Point mutations in a minibinder designed against a Butyrivibrio RNase H

The target is an RNase H, or possibly one domain of it, from an unclassified Butyrivibrio. Enzymes of this family cleave the RNA strand of RNA–DNA hybrids.

Target sequence: MDNIDLYIHTSIKGVNPTTGKHIYVLEFKSDKGPVTLTGGPKDIEEATSYLAELRAINEALGRLKKTCSINIHIQNRILASALQNKWFAAWKSSGYKNSKGEDVAHKEEWETFNELLKDNTIKTVVCDRHSYSSWMENECGA

Starting binder, 75 residues: SFEAFSQGFERLVRAVDKKEKKLARAGGFSKKETRRALVKATKKTIKKLTPAQRQALSAFTPAELASFALLFPPQ

Backbone model:
């Protein structure tokens, strides 16, 4: 019961901030089959795919009442690197500063992530397509 | 479909959370009494679902569904 798959999608592509949507699916695989919850589609403004995926992750993590092992399926490779290499932990320790002494991008969202993560463990899967991709694209319009 | 499942299960999550909070405010309930009340709320909520939603949830007993619902707060 402690292993959760989290699937993330956003309609936002490219590097320039824009308006779009994000959506998630939380899946628990029980002995009798999957148990799922969805969230979104939810509008987001002035966002890159990095920000949209990070906010969707935070909304989904807020849906968990107990400590889980979470497999996070996302598309943004820079966000995946931050998760896989645990940059979020180093940022928490350093006051969310980059090597130039400036606040890291999306400090507020990373503060929220660290607050929600608590004792959960995460693994990150970079995945362009999965069983929920078509549904998520339809719900978001892209 | 997972959509019907998720829609129906979301209603169960909301109903279970609401009942749990109501019992906590009232006080005086054991863990077993609370658990039974949550299963009863789940059964009542299942009756209100669409046929597609009930069918999607039908692999699970109301007790199992209540247990899963306790893992999640409502949106």
């Amino acid at each position: 019961m402690d292993n959760i798959d989290l699937y993330i999608h956003t309609s936002i592509k490219g590097v320039n901030p824009t308006t779009g949507k994000h959506i998630y699916v939380l899946e628990f695989k029980s002995d009798k089959g999957p148990v799922t919850l969805t969230g979104g589609p939810k509008d987001i403004e002035e966002a890159t795919s990095y920000l949209a995926e990070l906010r969707a992750i935070n909304e989904a993590l807020g849906r968990l009442k107990k400590t889980c092992s979470i497999n996070i399926h996302i598309q943004n490779r820079i966000l995946a690197s931050a998760l896989q290499n645990k940059w979020f932990a180093a940022w928490k320790s350093s006051g969310y500063k980059n090597s130039k002494g400036e606040d890291v991008a999306h400090k507020e969202e990373w503060e929220t992530f660290n607050e929600l993560l608590k004792d959960n463990t995460i693994k990150t899967v970079v995945c362009d397509r999965h069983s929920y991709s078509s549904w998520m694209e339809n719900e978001c319009g892209a | 479909s997972f959509e019907a499942f998720s829609q129906g299960f979301e209603r169960l999550v909301r109903a279970v959370d609401k009942k749990e909070k109501k019992l906590a405010r009232a006080g005086g309930f054991s863990k077993k009494e609370t658990r039974r009340a949550l299963v009863k709320a789940t059964k009542k909520t299942i009756k209100k679902l669409t046929p597609a939603q009930r069918q999607a949830l039908s692999a699970f007993t109301p007790a199992e569904l209540a247990s899963f619902a306790l893992l999640f707060p409502p949106q």

The site centres on the target's strand residues Phe28, Val35, Thr36 and Leu37. Around them lie Lys32 in a loop, Arg63 to Lys66 where a helix ends, and the helical Tyr132 and Trp135. All structures and binding effects described here are computational predictions, with no experimental measurement behind them. Each step tests one mutation in the parent sequence, meaning the best design up to that point.

1. Mutating phenylalanine 9 to aspartate gives a variant that greatly underperforms the parent sequence in silico. Phe9, in the binder's first helix, lies against target Val35 and Leu37, whereas the aspartate variant cannot be placed on the target with confidence. Burying a carboxylate against these nonpolar side chains is probably too costly. Phe9 stays.

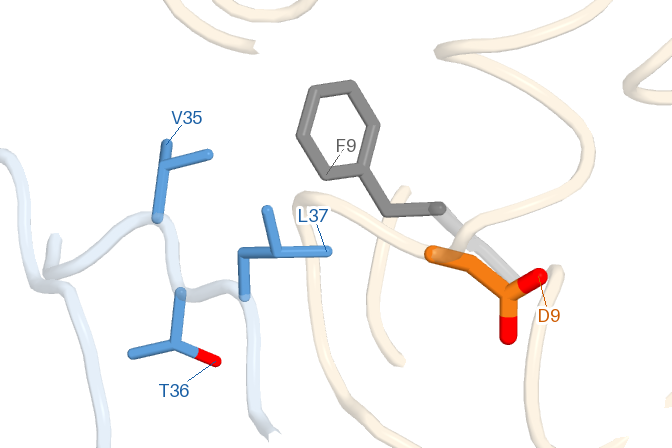
Binder phenylalanine 9 to aspartate, with the old side chain in gray, the new one in orange and target Val35, Thr36 and Leu37 in blue. Each close-up shows one of several predicted models, with close polar atoms joined by dashes; only those that persist from model to model count as bonds in the text.

2. With phenylalanine 60 changed to isoleucine, the design underperforms in silico. From a binder loop, Phe60 rests on target Lys32 and Val35, but isoleucine only grazes these and nearby Ser30 and Gly33. The shorter side chain seems unable to fill the space, and new contacts elsewhere, such as binder Phe72 with target Leu26, do not compensate. The mutation is dropped.

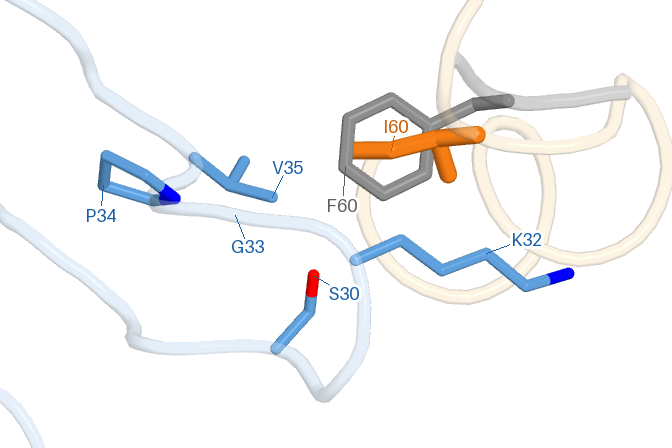
Binder phenylalanine 60 to isoleucine, near target Ser30, Lys32, Gly33 and Val35.

3. Phenylalanine 68 to isoleucine underperforms the parent sequence in silico. Both side chains reach from the binder's fourth helix to target Phe28 and Val35, so the contacts alone do not explain the result. An aromatic ring may cover this patch more fully, and β-branched isoleucine is less comfortable in a helix. Phe68 is retained.

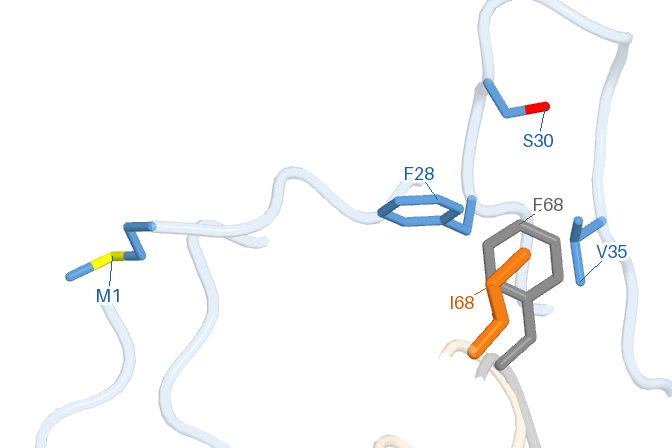
Binder phenylalanine 68 to isoleucine, beside target Phe28, Ser30 and Val35.

4. Changing valine 13 to isoleucine leaves performance in silico about level. Either residue, in the binder's first helix, touches target Leu37. Elsewhere, binder Ser6 trades its hydrogen bonds with target Thr36 for one to the Thr38 backbone, binder Phe2 engages Thr36, and binder Glu20 loses its salt bridge to target Lys65. The extra carbon appears tolerated without net benefit, and valine remains.

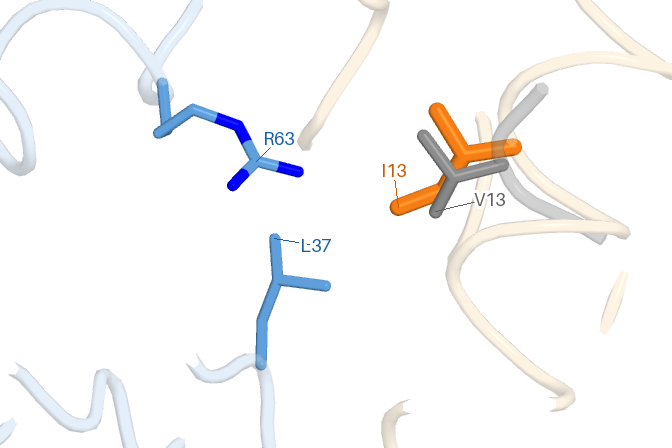
Binder valine 13 to isoleucine, with target Leu37 and Arg63.

5. The variant carrying glutamate 10 to proline underperforms in silico. Glu10, in the binder's first helix, lies on target Leu37 and forms a salt bridge with target Arg63; proline keeps only the Leu37 contact. Binder Phe2 gains target Val25 and Thr36, but hydrogen bonds from binder Glu3 to target Trp135 and from binder Ser6 to the target's Thr36 backbone disappear. The lost charge pair and the strain of a proline within the helix may both contribute. Glu10 is kept.

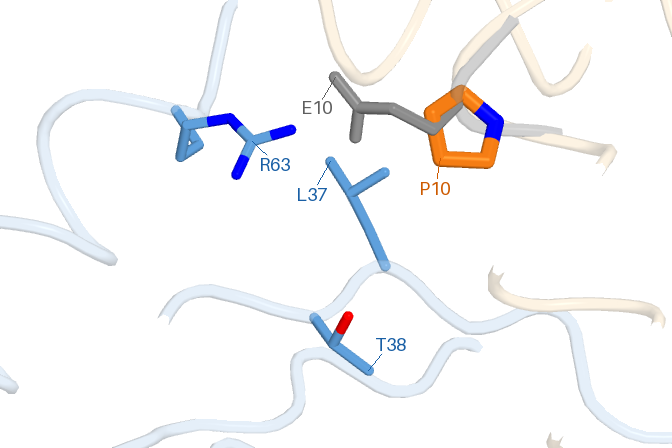
Binder glutamate 10 to proline, next to target Leu37, Thr38 and Arg63.

6. Glutamate 3 to glutamine performs on a par with the parent sequence in silico. Near the binder's N terminus, Glu3 rests on target Trp135 and hydrogen-bonds to it, but also sits close to the like-charged target Glu139. Glutamine keeps the packing while shedding both the hydrogen bond and the repulsion. These effects may cancel, or both may be minor. The parent sequence is unchanged.

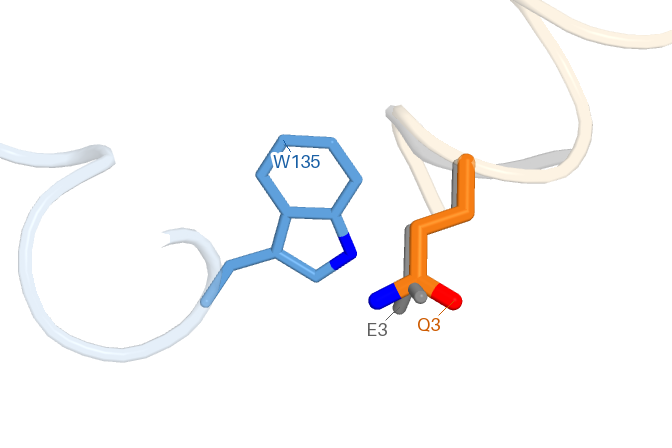
Binder glutamate 3 to glutamine, alongside target Trp135.

7. Replacing serine 6 with proline yields a design that outperforms the parent sequence in silico. Ser6, in the binder's first helix, touches target Leu37 and hydrogen-bonds to the side chain and backbone of target Thr36. Proline gives up those bonds and lies against Leu37 and Thr38, while binder Phe2 gains target Val25 and Thr36. A close nonpolar fit appears to be worth more here than the hydroxyl. Phe2 made the same gains in step 5, so the difference may be that this proline sits nearer the start of the helix and costs no salt bridge. Pro6 enters the parent sequence.

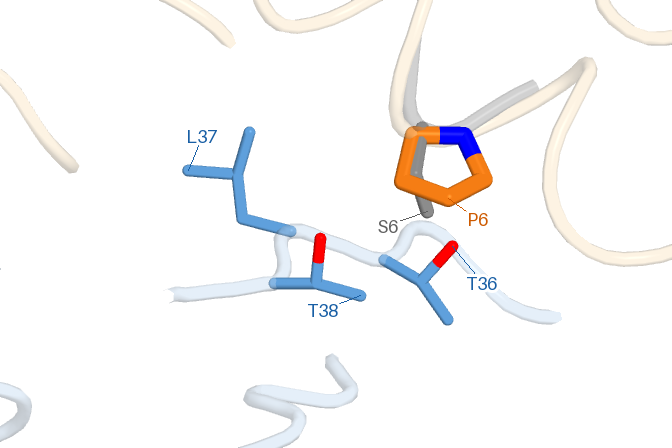
Binder serine 6 to proline, against target Thr36, Leu37 and Thr38.

8. Arginine 11 to glutamine makes no appreciable difference in silico. Although the position belongs to the binder's first helix, neither side chain makes a persistent contact with the target, which probably explains the indifference. Arg11 stays.

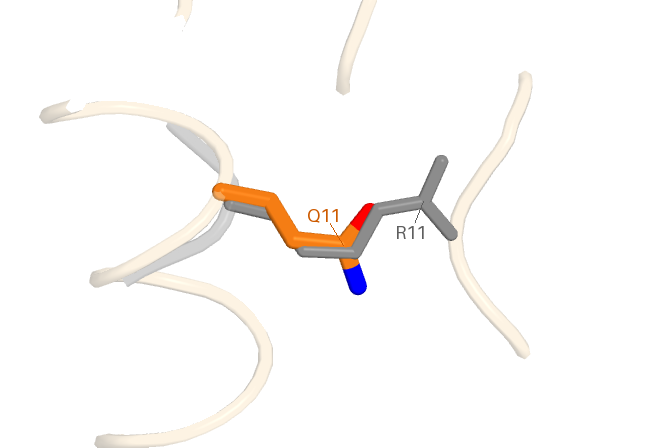
Binder arginine 11 to glutamine, with no target residue near enough to be drawn.

9. When glutamate 3 is mutated to tryptophan, the design underperforms in silico by a wide margin. In the parent sequence, binder Glu3 lies on target Trp135; with tryptophan, no reliable binding arrangement is predicted. Since glutamine was tolerated in step 6, the bulk of the indole is a likelier cause than the loss of charge. The mutation is discarded.

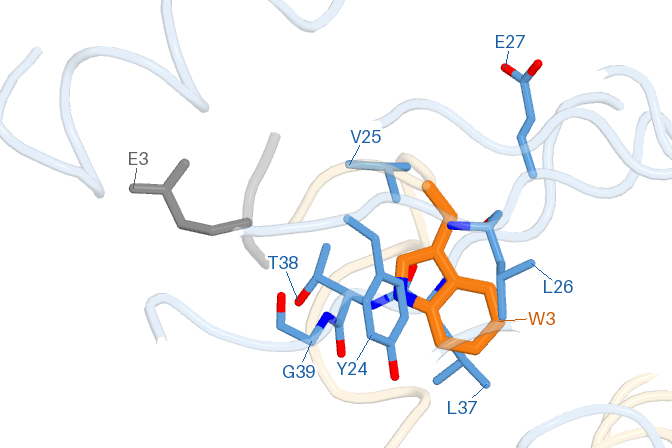
Binder glutamate 3 to tryptophan, overlaid on the pose of the parent sequence, with target Tyr24 to Glu27 and Leu37 to Gly39.

10. Phenylalanine 5 to methionine strongly underperforms in silico. Phe5, in the binder's first helix, covers target Val35 and Thr36, while methionine shifts to Pro34 and Val35. Binder Phe2 also loses Thr36, although binder Leu71 picks up target Asp2 and Phe28. Methionine is hydrophobic too, so the result suggests that this strand needs the broad, rigid face of a ring. Phe5 is retained.

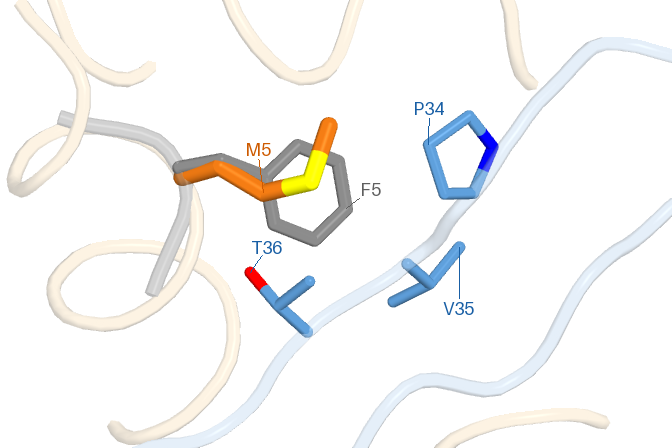
Binder phenylalanine 5 to methionine, over target Pro34, Val35 and Thr36.

11. Mutation of phenylalanine 2 to histidine leaves the design far underperforming the parent sequence in silico. At the start of the binder's first helix, Phe2 bridges the target's strand residues Val25, Thr36 and Thr38 and its helical Tyr132 and Trp135. Histidine holds only the aromatic partners. Its smaller, more polar ring apparently cannot span both sides of this groove, and Phe2 stays.

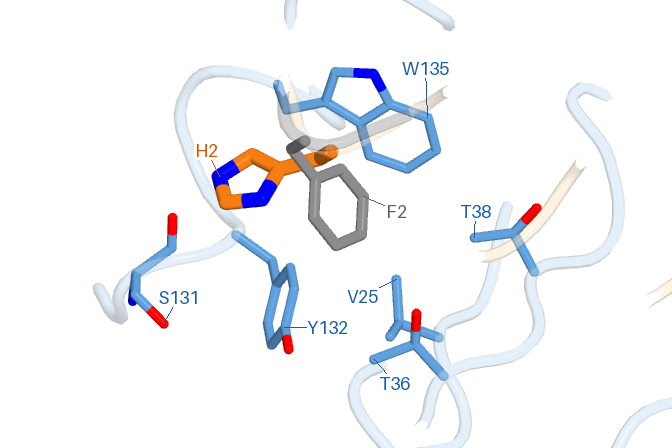
Binder phenylalanine 2 to histidine, among target Val25, Thr36, Thr38, Tyr132 and Trp135.

12. Phenylalanine 60 to leucine underperforms in silico. Where the binder's ring rests on target Lys32 and Val35, leucine merely brushes these residues and Ser30, and binder Phe2 loses target Thr36. Together with step 2, this points to insufficient reach or surface area, whichever way the aliphatic chain branches. Phe60 is kept.

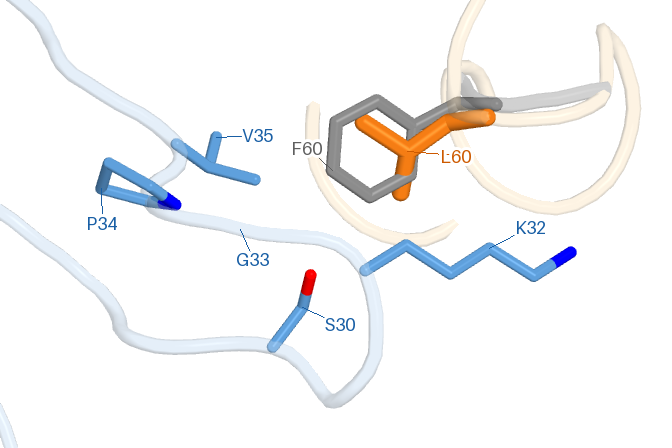
Binder phenylalanine 60 to leucine, near target Ser30, Lys32 and Val35.

13. A change from glutamate 64 to glutamine greatly underperforms the parent sequence in silico. Glu64, in the binder's fourth helix, lies along target Lys32 and forms a salt bridge with it. Glutamine has nearly the same shape yet makes no lasting target contact, which implicates the negative charge. The mutation is not adopted.

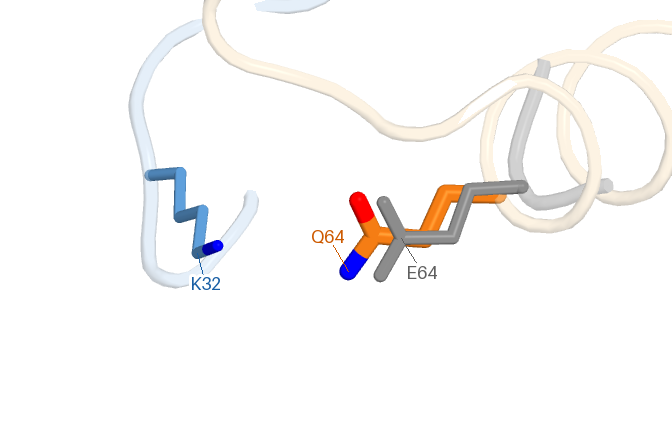
Binder glutamate 64 to glutamine, with target Lys32.

14. Glutamate 64 to leucine also underperforms heavily in silico. Leucine could in principle lean on the aliphatic part of target Lys32, but the packing vanishes along with the salt bridge. With polar and nonpolar neutral replacements faring alike, the charge pair seems to be what holds these side chains together. Binder Glu64 remains.

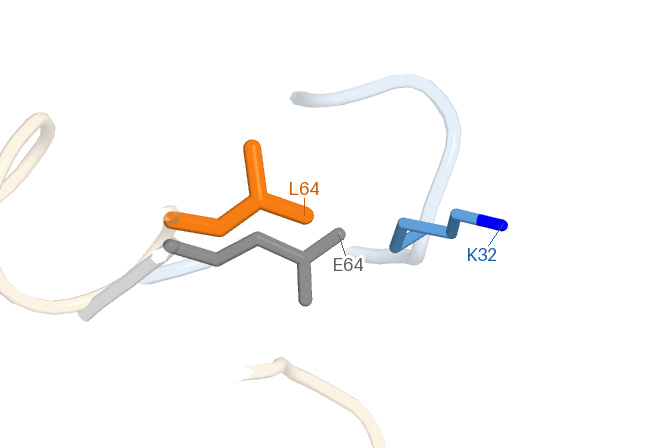
Binder glutamate 64 to leucine, with target Lys32.

15. With phenylalanine 72 mutated to isoleucine, the variant underperforms in silico. Phe72, in the binder's C-terminal loop, sits against target Leu37 and Leu64. Isoleucine keeps Leu37 but meets Arg63 in place of Leu64, suggesting that it does not reach as far into this hydrophobic recess. The parent sequence keeps Phe72.

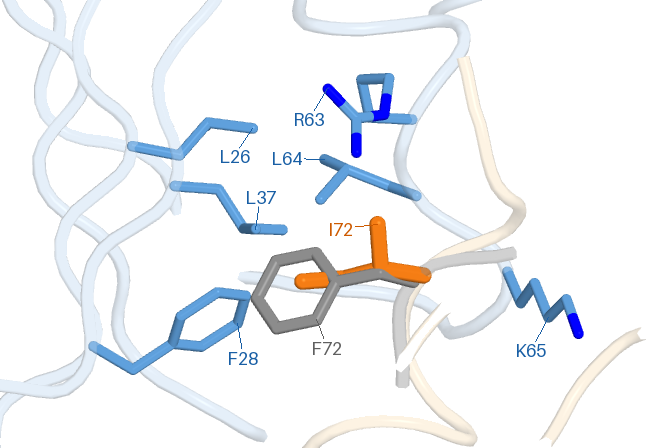
Binder phenylalanine 72 to isoleucine, among target Leu26, Phe28, Leu37, Arg63 and Leu64.

16. Phenylalanine 72 to glutamine underperforms in silico, and the deficit is large. Glutamine touches target Phe28 and Leu37 but loses Leu64. Binder Leu71 takes the place of binder Phe68 on Phe28, and binder Phe2 and Phe5 both lose target Thr36. A polar amide in nonpolar surroundings plausibly explains why this variant fares worse than the isoleucine one. It is not carried forward.

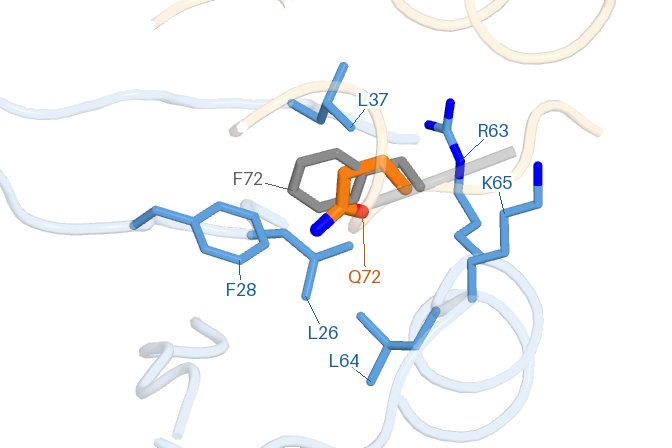
Binder phenylalanine 72 to glutamine, among target Leu26, Phe28, Leu37, Arg63 and Leu64.

17. Mutating proline 73 to histidine gives a design that greatly outperforms the parent sequence in silico. In that sequence, Pro73 of the binder's C-terminal loop touches only target Lys65. Histidine keeps this contact, lies against target Arg63 and hydrogen-bonds to it through its own backbone, including a backbone-to-backbone bond. Binder Leu71 also gains target Asp2. Proline lacks an amide hydrogen, so the gain may owe as much to a freed backbone as to the imidazole; no other replacement was tested here. His73 is adopted.

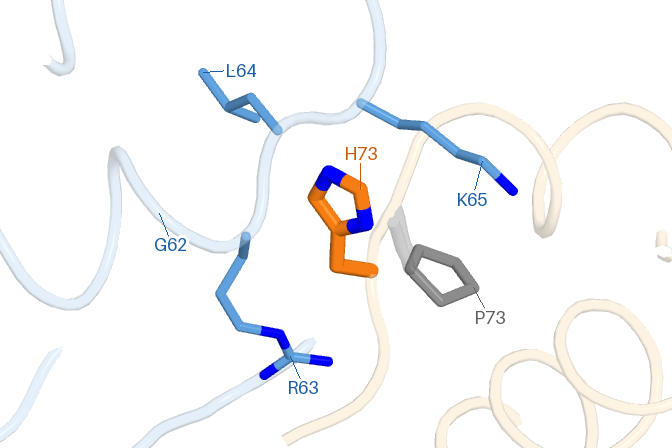
Binder proline 73 to histidine, beside target Gly62, Arg63, Leu64 and Lys65.

The best design combines serine 6 to proline with proline 73 to histidine. It far outperforms the starting binder in silico, and its interface is predicted with confidence.

Final binder: SFEAFPQGFERLVRAVDKKEKKLARAGGFSKKETRRALVKATKKTIKKLTPAQRQALSAFTPAELASFALLFHPQ

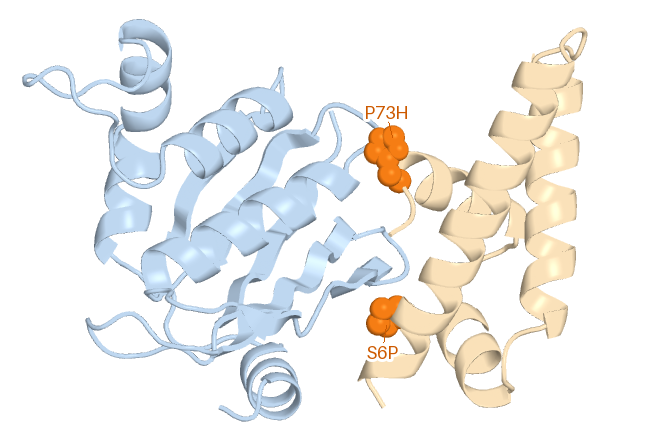
The whole final complex, with the target in pale blue, the binder in pale orange and the side chains that differ from the start as orange spheres.

The predictions favor a binder that covers the target's strands with phenylalanines. Binder Phe2 spans the groove between those strands and target Tyr132 and Trp135. Phe5, Phe9, Phe60 and Phe68 surround target Val35, and Phe72 meets target Leu37 and Leu64. Every replacement tried at these positions lowers predicted performance, even when it is hydrophobic. A compact nonpolar residue suits binder position 6, where proline lies on target Leu37 and Thr38, and either valine or isoleucine serves at position 13.

Around this core, the predictions favor acidic residues opposite the target's basic ones, most clearly binder Glu64 against target Lys32 and probably binder Glu10 against target Arg63. They also favor a residue at binder position 73, such as histidine, whose backbone can pair with that of Arg63. Glutamine is tolerated at binder positions 3 and 11. The changes they disfavor are charged or polar groups in the hydrophobic patch, smaller or more flexible substitutes for the phenylalanines, a neutral residue at 64, a bulky ring at 3, and proline at 10 or 73.